The target was a nitroreductase from Actinomycetota.

Target sequence: MKKTAETSTPLLTELAERWSPRAYDNTYELSKAELTAVLEAGRWAPSANNLQPWRFSVVTRGEELHTAIIEQAMSGFNAAWVPNASHIIFISVPAVNQDGNPYPIAWFDAGLAAQNMMVQAQALGLSTHPISGYNHEVVTKLLGLEQDRNSIAAVVLGKQGDMSGLPVPAQEREVAPRTRLSLDEIVLHGLN

Starting minibinder sequence: NEEKKKKFEEIKKEIKEIEERLKKGGKDPKEIKELKNLVVELYFLFFEDDDVEEIAKLFYKLFNANPDKEDYVEKVLDIVEDILDYFEGLL

Co-folded model of the target and the binder:
Amino acid sequence: MKKTAETSTPLLTELAERWSPRAYDNTYELSKAELTAVLEAGRWAPSANNLQPWRFSVVTRGEELHTAIIEQAMSGFNAAWVPNASHIIFISVPAVNQDGNPYPIAWFDAGLAAQNMMVQAQALGLSTHPISGYNHEVVTKLLGLEQDRNSIAAVVLGKQGDMSGLPVPAQEREVAPRTRLSLDEIVLHGLN
Amino acid sequence: NEEKKKKFEEIKKEIKEIEERLKKGGKDPKEIKELKNLVVELYFLFFEDDDVEEIAKLFYKLFNANPDKEDYVEKVLDIVEDILDYFEGLL
Repeated sequence: MKKTAETSTPLLTELAERWSPRAYDNTYELSKAELTAVLEAGRWAPSANNLQPWRFSVVTRGEELHTAIIEQAMSGFNAAWVPNASHIIFISVPAVNQDGNPYPIAWFDAGLAAQNMMVQAQALGLSTHPISGYNHEVVTKLLGLEQDRNSIAAVVLGKQGDMSGLPVPAQEREVAPRTRLSLDEIVLHGLN
Repeated sequence: NEEKKKKFEEIKKEIKEIEERLKKGGKDPKEIKELKNLVVELYFLFFEDDDVEEIAKLFYKLFNANPDKEDYVEKVLDIVEDILDYFEGLL
């Protein structure tokens, strides 16, 4: 199912077509080449001073770690649909910079990597959904991450599936039109 | 929030009616599916964003309970009641 963005000017196809489905084919296994291409896109994201603060933890459907994360950490409705996707890619960054100071720009850099991965997945005919609705402390522990890292968000990755398996309210969200604030609302200066 | 409270009571009433039918009539997959729809509707009523950390264990148990088990319906009813109690506590 396609949900192409309504735009005032043409976009790159993948940017216009990428959206966040919840229905995943729970039998689809990414090839190593597909997973590598997605991660490579994240690796080539820009970062402040080229410091590349992002680190990726790939959790695969079928492994014990995946089961543990779903059972112990997934929150709310995410526990019902996330298990069907092929992978969950957790993103973390250092809590402090090299001088020991707060490192908020690392969160911006992580967002650039996440978006690169999502666009690349779209180009491969795959689907993604960024989430943060899980217990970050439990995920940090289960992934064995050092306590000096901040857990940012995760990218759910897989092949889009049949939405008929979702609860009806979630099916309604799946087919709902995509909306965005107008350019006038988000461009605070310089366009008009 | 009177509109949220009113909608909660409407959904709760529907859940209770289904629960009573299941207690009397055994396992009906259509009734179980409707209970799952109603608790997801509660979730979206309280958390407009579906990416929220709350009550994950209850939702996991509900959506991953084995329908082939003899105690399946009893488990579903217990979990749904816990979900109702949780959301009622937020009002």

All structures and binding effects described here were predicted by computation, and none was measured.

## Variant 1

With p.Tyr60Phe, predicted binding went down. The substitution removed the hydroxyl from an aromatic side chain in binder helix 3. Neither the starting design nor the variant could be placed reliably on the target, so no contact explained the loss. The starting design remained the parent sequence.

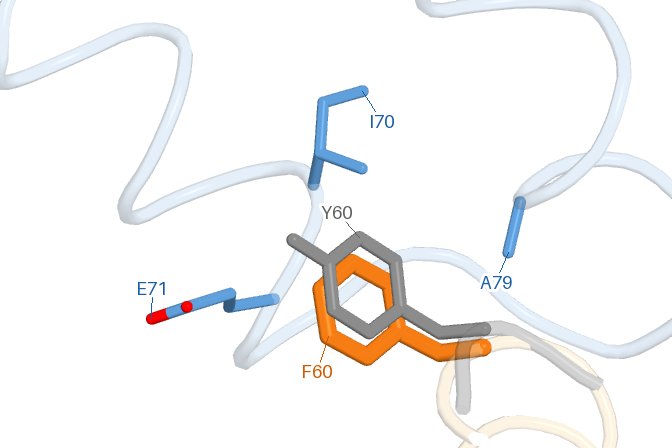
Binder p.Tyr60Phe near target Ile70, Glu71 and Ala79, with the old side chain gray, the new one orange and target residues blue. Throughout, dashed lines are the polar contacts of just the one model drawn; the description keeps to bonds found in a majority of the models.

## Variant 2

Applied to the parent sequence, p.Glu53Asn favored binding in the prediction. A credible bound arrangement now emerged, in which binder loop residue Asn53 hydrogen-bonded to target Ser75 through both backbone and side chain, and also to the backbone of target Gly76. A short, neutral amide that can donate and accept hydrogen bonds probably suited this target loop better than a longer carboxylate. The substitution was carried forward.

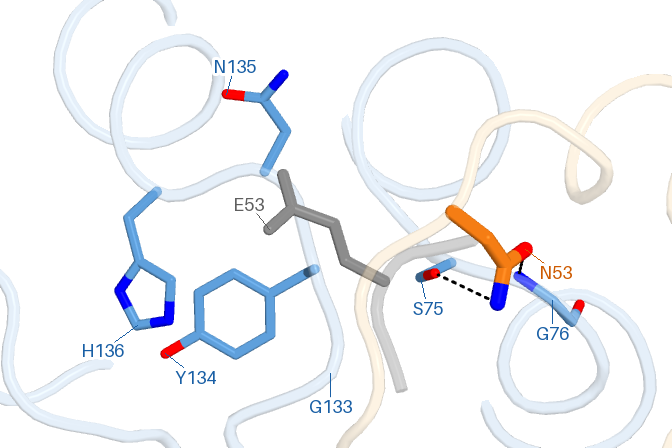
Binder p.Glu53Asn near target Ser75, Gly76, Gly133 and Tyr134.

## Variant 3

Evaluated p.Asp50Tyr + p.Asn53Ser. Predicted verdict: a loss. In the parent's loop, Asp50 had hydrogen-bonded to the side chain and backbone of target Ser132, while Asn53 had held target Ser75 and Gly76. The variant had no dependable placement and was dropped. Tyrosine may have been too bulky, or serine too short, but their effects could not be separated.

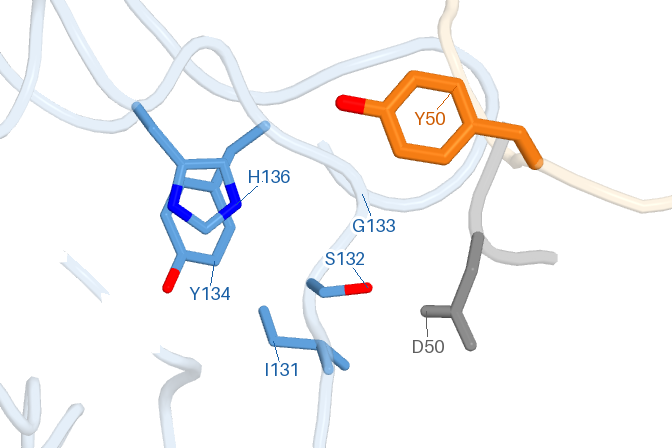
Binder p.Asp50Tyr laid onto the earlier design's pose, near target Ile131, Ser132 and Gly133.

## Variant 4

Our model suggested that p.Asn64Phe hindered recognition of the target. Asn64, in binder helix 3, had made no lasting target contact, and with a large hydrophobic ring in its place the bound arrangement became uncertain. The contacts did not explain why. The parent sequence was kept.

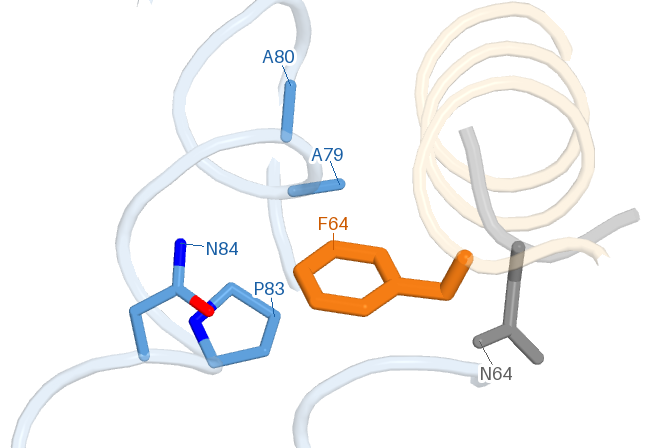
Binder p.Asn64Phe near target Ala79, Ala80, Pro83 and Asn84.

## Variant 5

Binding was assessed for p.Asp50Gln + p.Tyr60Leu, and the variant was predicted to bind far less strongly than the parent sequence. Binder Asp50 had hydrogen-bonded to target Ser132, and binder Tyr60 had rested against target Ile70 and Glu71. The variant could not be positioned with confidence and was discarded. Losing the loop's short carboxylate, the helix's broad ring or both could have been responsible.

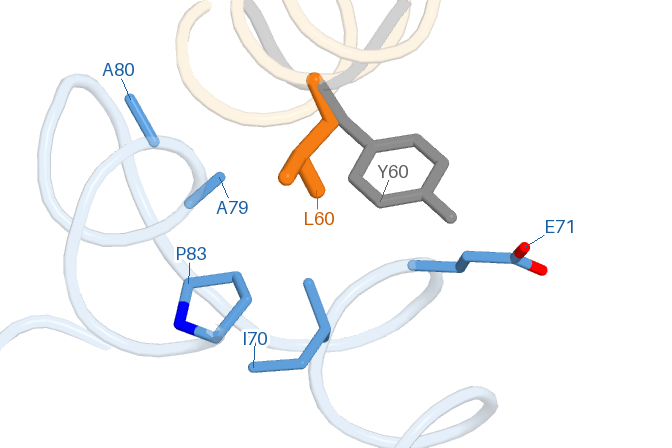
Binder p.Tyr60Leu laid onto the earlier design's pose, near target Ile70, Glu71 and Pro83.

## Variant 6

With p.Tyr43Leu + p.Phe63Trp, computed binding fell sharply. Tyr43 in binder helix 2 had lain against target Gly76 and Phe77, and Phe63 in helix 3 against target Ala80 and Pro167. No reliable complex remained. Shrinking one aromatic side chain while enlarging the other plausibly spoiled the fit, although neither change was tested alone. Neither was kept.

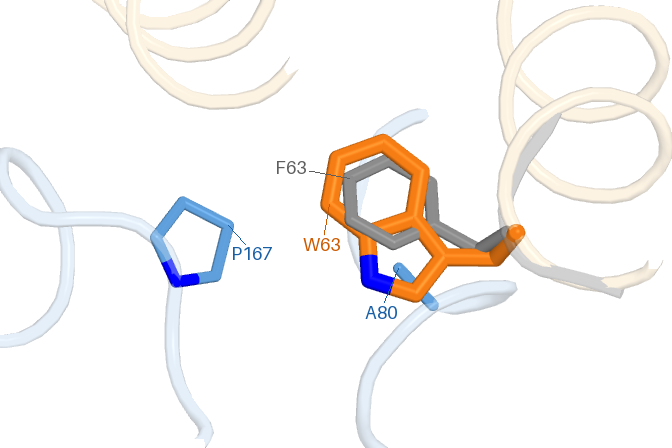
Binder p.Phe63Trp laid onto the earlier design's pose, near target Ala80 and Pro167.

## Variant 7

Applied to the parent sequence, p.Asp51Glu + p.Ala56Gly strongly favored modelled binding. Locally, contact lessened. Binder loop residue 51 lost its backbone hydrogen bond to target Ser75 and only grazed Ser75 and Gly133. In binder helix 3, Ala56 had packed against target Met74 and Ser75, whereas glycine merely brushed these residues, Gly76 and Ala79.

Binder Asp50, however, gained a hydrogen bond to target Asn78 and packing against Ile131 and Ser132. The pair may have let the loop settle with Asp50 better seated, though neither substitution could be credited alone. Both joined p.Glu53Asn in the parent sequence.

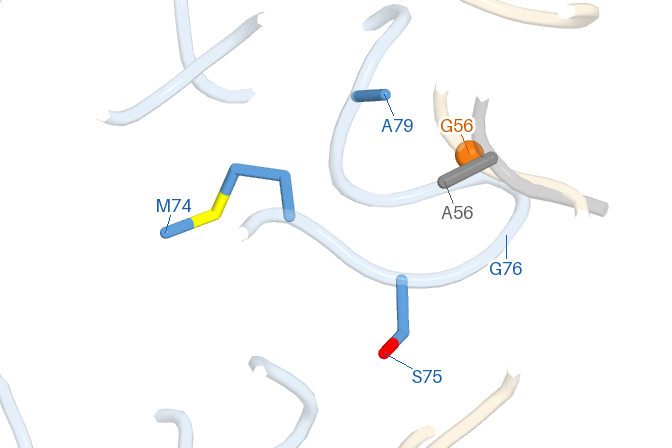
Binder p.Ala56Gly near target Met74, Ser75, Gly76 and Ala79.

## Variant 8

Evaluated p.Asn37Glu + p.Val52Leu. Predicted verdict: a large loss. Asn37 in binder helix 2 had hydrogen-bonded to the backbone of target Val168. Glutamate lay against target Pro167, Val168 and Pro169 without that bond, perhaps because a carboxylate cannot donate one. In the binder loop, Val52 had contacted target Gly133 and Tyr134, while the larger leucine met only Tyr134. Either change could have mattered, and both were dropped.

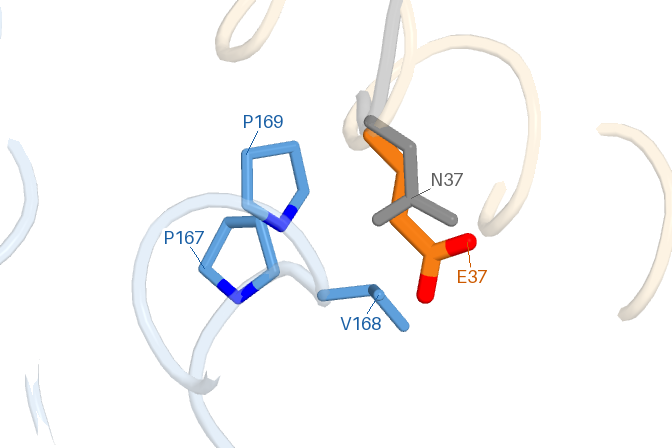
Binder p.Asn37Glu near target Pro167, Val168 and Pro169.

## Variant 9

Our model suggested that p.Ile55Val had little effect on recognition of the target. Both side chains, in binder helix 3, only skimmed target Gly76, so the extra carbon of isoleucine seemed dispensable. Binder Val52 lost its packing against target Gly133 at no evident cost. The parent sequence retained Ile55.

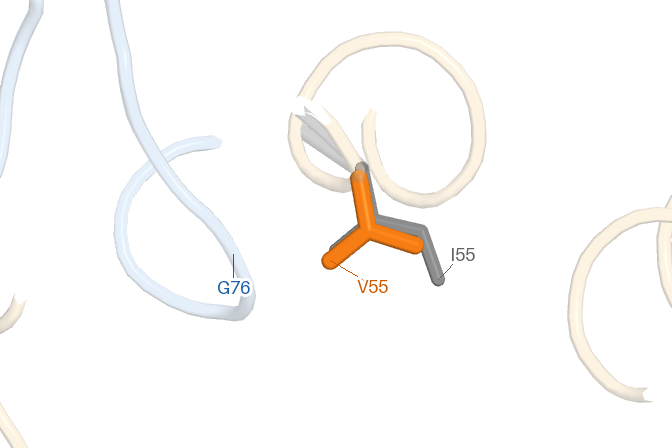
Binder p.Ile55Val near target Gly76.

## Variant 10

Binding was assessed for p.Phe59Met + p.Tyr60Phe, and the variant was expected to bind less strongly than the parent sequence. In binder helix 3, Phe59 had covered target Gly76 and Phe77, but methionine reached only Gly76. Phe60 preserved the contacts with target Ile70 and Glu71, and binder Asp49 gained packing against target Arg173. The missing ring at 59 or the missing hydroxyl at 60 could have caused the loss. The pair was not retained.

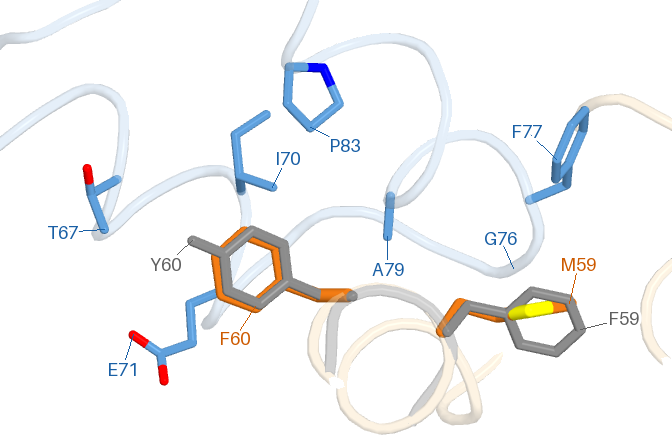
Binder p.Phe59Met + p.Tyr60Phe near target Ile70, Glu71, Gly76 and Phe77.

## Variant 11

With p.Glu14Lys, predicted binding stayed about level. This position in binder helix 1 had no persistent target contact before or after, which probably explained why charge reversal was tolerated. Binder Val52 again lost its packing against target Gly133. The parent sequence was unchanged.

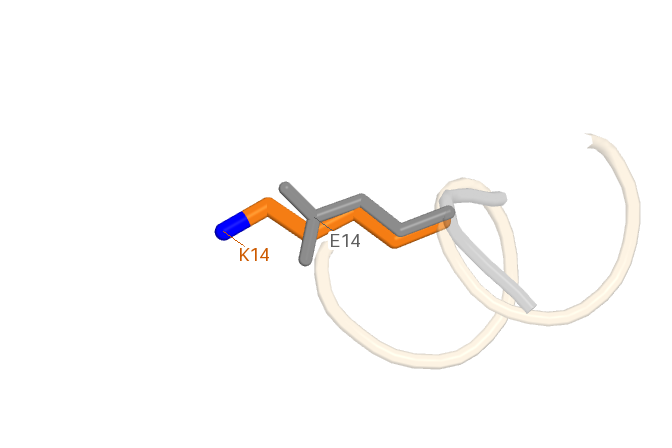
Binder p.Glu14Lys, with no target residue close enough to be drawn.

## Variant 12

Applied to the parent sequence, p.Glu54Gln + p.Tyr60Phe disfavored computed binding. Binder loop residue 54 gave up a faint contact with target Asn135, while binder Phe60 still leaned on target Ile70 and Glu71. Each variant containing p.Tyr60Phe had fared worse, suggesting that the hydroxyl mattered, although the contacts did not show how. Both substitutions were set aside.

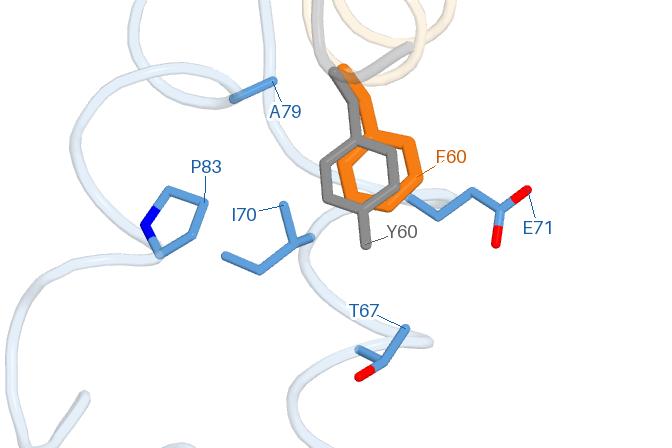
Binder p.Tyr60Phe near target Thr67, Ile70, Glu71 and Pro83.

## Variant 13

Evaluated p.Phe44Tyr + p.Asn53Leu. Predicted verdict: a large loss. In binder helix 2, Tyr44 kept phenylalanine's contacts with target Pro169 and Arg173 but lost Phe77 and Ala170. Binder Leu53 rested on target Ser75 without the former hydrogen bonds to Ser75 and Gly76.

Nearby interactions also shifted. Binder Asp49 lost its salt bridges to target Arg22 and Arg173, and the backbone of binder Glu48 bonded to Arg173. Binder Asp50 exchanged its hydrogen bond to target Asn78 for a salt bridge to Arg22 and a backbone-to-backbone bond with Phe77. The new interactions apparently did not compensate. An added hydroxyl at a largely hydrophobic contact and a missing amide at a polar one were both plausible causes. The variant was discarded.

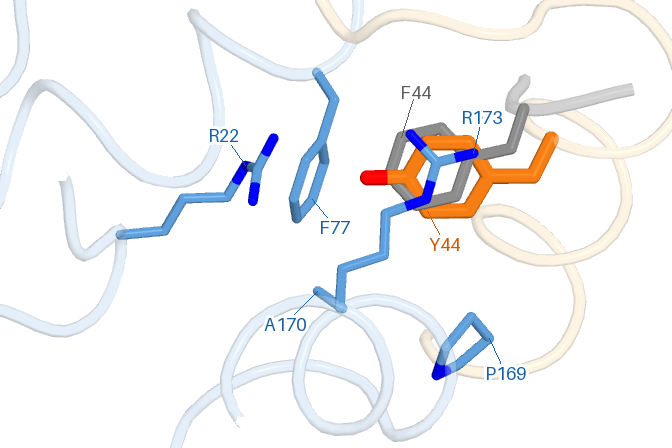
Binder p.Phe44Tyr near target Arg22, Phe77, Pro169, Ala170 and Arg173.

## Variant 14

Our model suggested that p.Glu54Asn + p.Asn64Phe enhanced recognition of the target. Binder residue 54 lost its light touch on target Asn135, while Phe64, unlike the asparagine it replaced, packed against target Ala80, Pro83 and Asn84. This extension of the helix 3 interface offered a plausible explanation. However, p.Asn64Phe alone had been unfavorable in variant 4, so any benefit seemed to depend on Asn54 or on the substitutions from variant 7. Both new substitutions were carried forward.

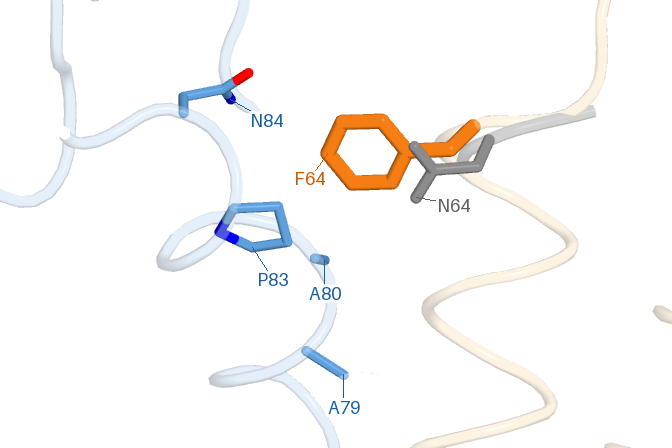
Binder p.Asn64Phe near target Ala80, Pro83 and Asn84.

## Variant 15

Binding was assessed for p.Asp50Ile, and the variant was predicted to bind far less strongly than the parent sequence. Binder Asp50 had hydrogen-bonded to target Asn78 and Ser132 and to the backbone of Ser132 and Gly133, while packing against Ile131 and Ser132. Isoleucine held no stable contact. Binder Asp49 also lost its salt bridges and Val52 its contact with target Gly133, although binder Phe44 gained packing against target Arg22 and Ala170. This single substitution suggested that the small carboxylate anchored the surrounding loop as a branched hydrocarbon could not. Asp50 was retained.

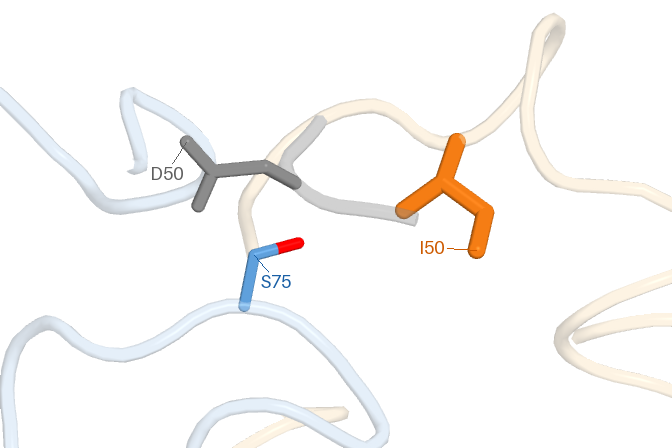
Binder p.Asp50Ile, with the old binder laid onto the new pose and target Ser75 drawn.

## Best design

The best design carried p.Asp51Glu + p.Glu53Asn + p.Glu54Asn + p.Ala56Gly + p.Asn64Phe. Its predicted binding was far better than that of the start, and its interface was modelled with confidence.

Final sequence: NEEKKKKFEEIKKEIKEIEERLKKGGKDPKEIKELKNLVVELYFLFFEDDEVNNIGKLFYKLFFANPDKEDYVEKVLDIVEDILDYFEGLL

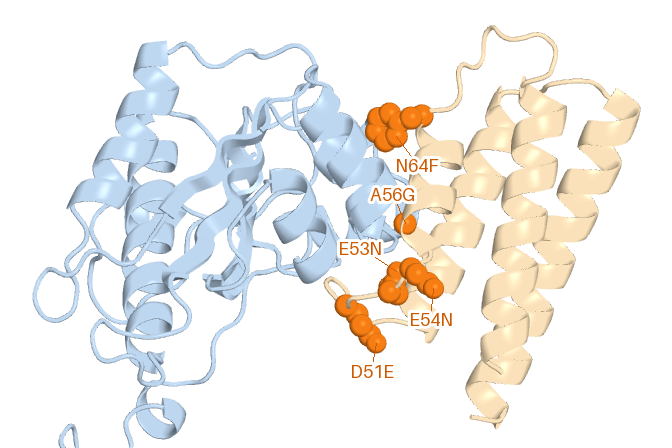
The whole final complex, with the target pale blue, the binder pale orange and side chains that differ from the start as orange spheres.

## What the target wanted

The predictions favored a binder loop with short polar side chains: Asp50 bonding to target Asn78, Ser132 and Gly133, Asn53 to target Ser75 and Gly76, and Asp49 pairing with target Arg22 and Arg173. Single substitutions supported Asp50 and Asn53, whereas Asp49 was never varied. Glu51 with Gly56, and Asn54 with Phe64, were favored as pairs.

Around that loop, the predictions favored aromatic packing. Binder Tyr43, Phe44 and Phe59 covered the target's Gly76 and Phe77 patch, Tyr60 met target Ile70, Glu71 and Pro83, and Phe63 and Phe64 gathered around target Ala80. Smaller binder residues completed the interface: the Asn37 amide at the target Val168 backbone, Val40 against target Phe77, Pro167 and Pro169, and Val52 against target Gly133 and Tyr134.

The predictions argued most directly against a hydrophobic replacement for binder Asp50 and against removing the Tyr60 hydroxyl. Variants that replaced binder Asn37, Tyr43, Phe44, Val52, Asn53, Phe59 or Phe63 were also disfavored, although that evidence came only from paired substitutions.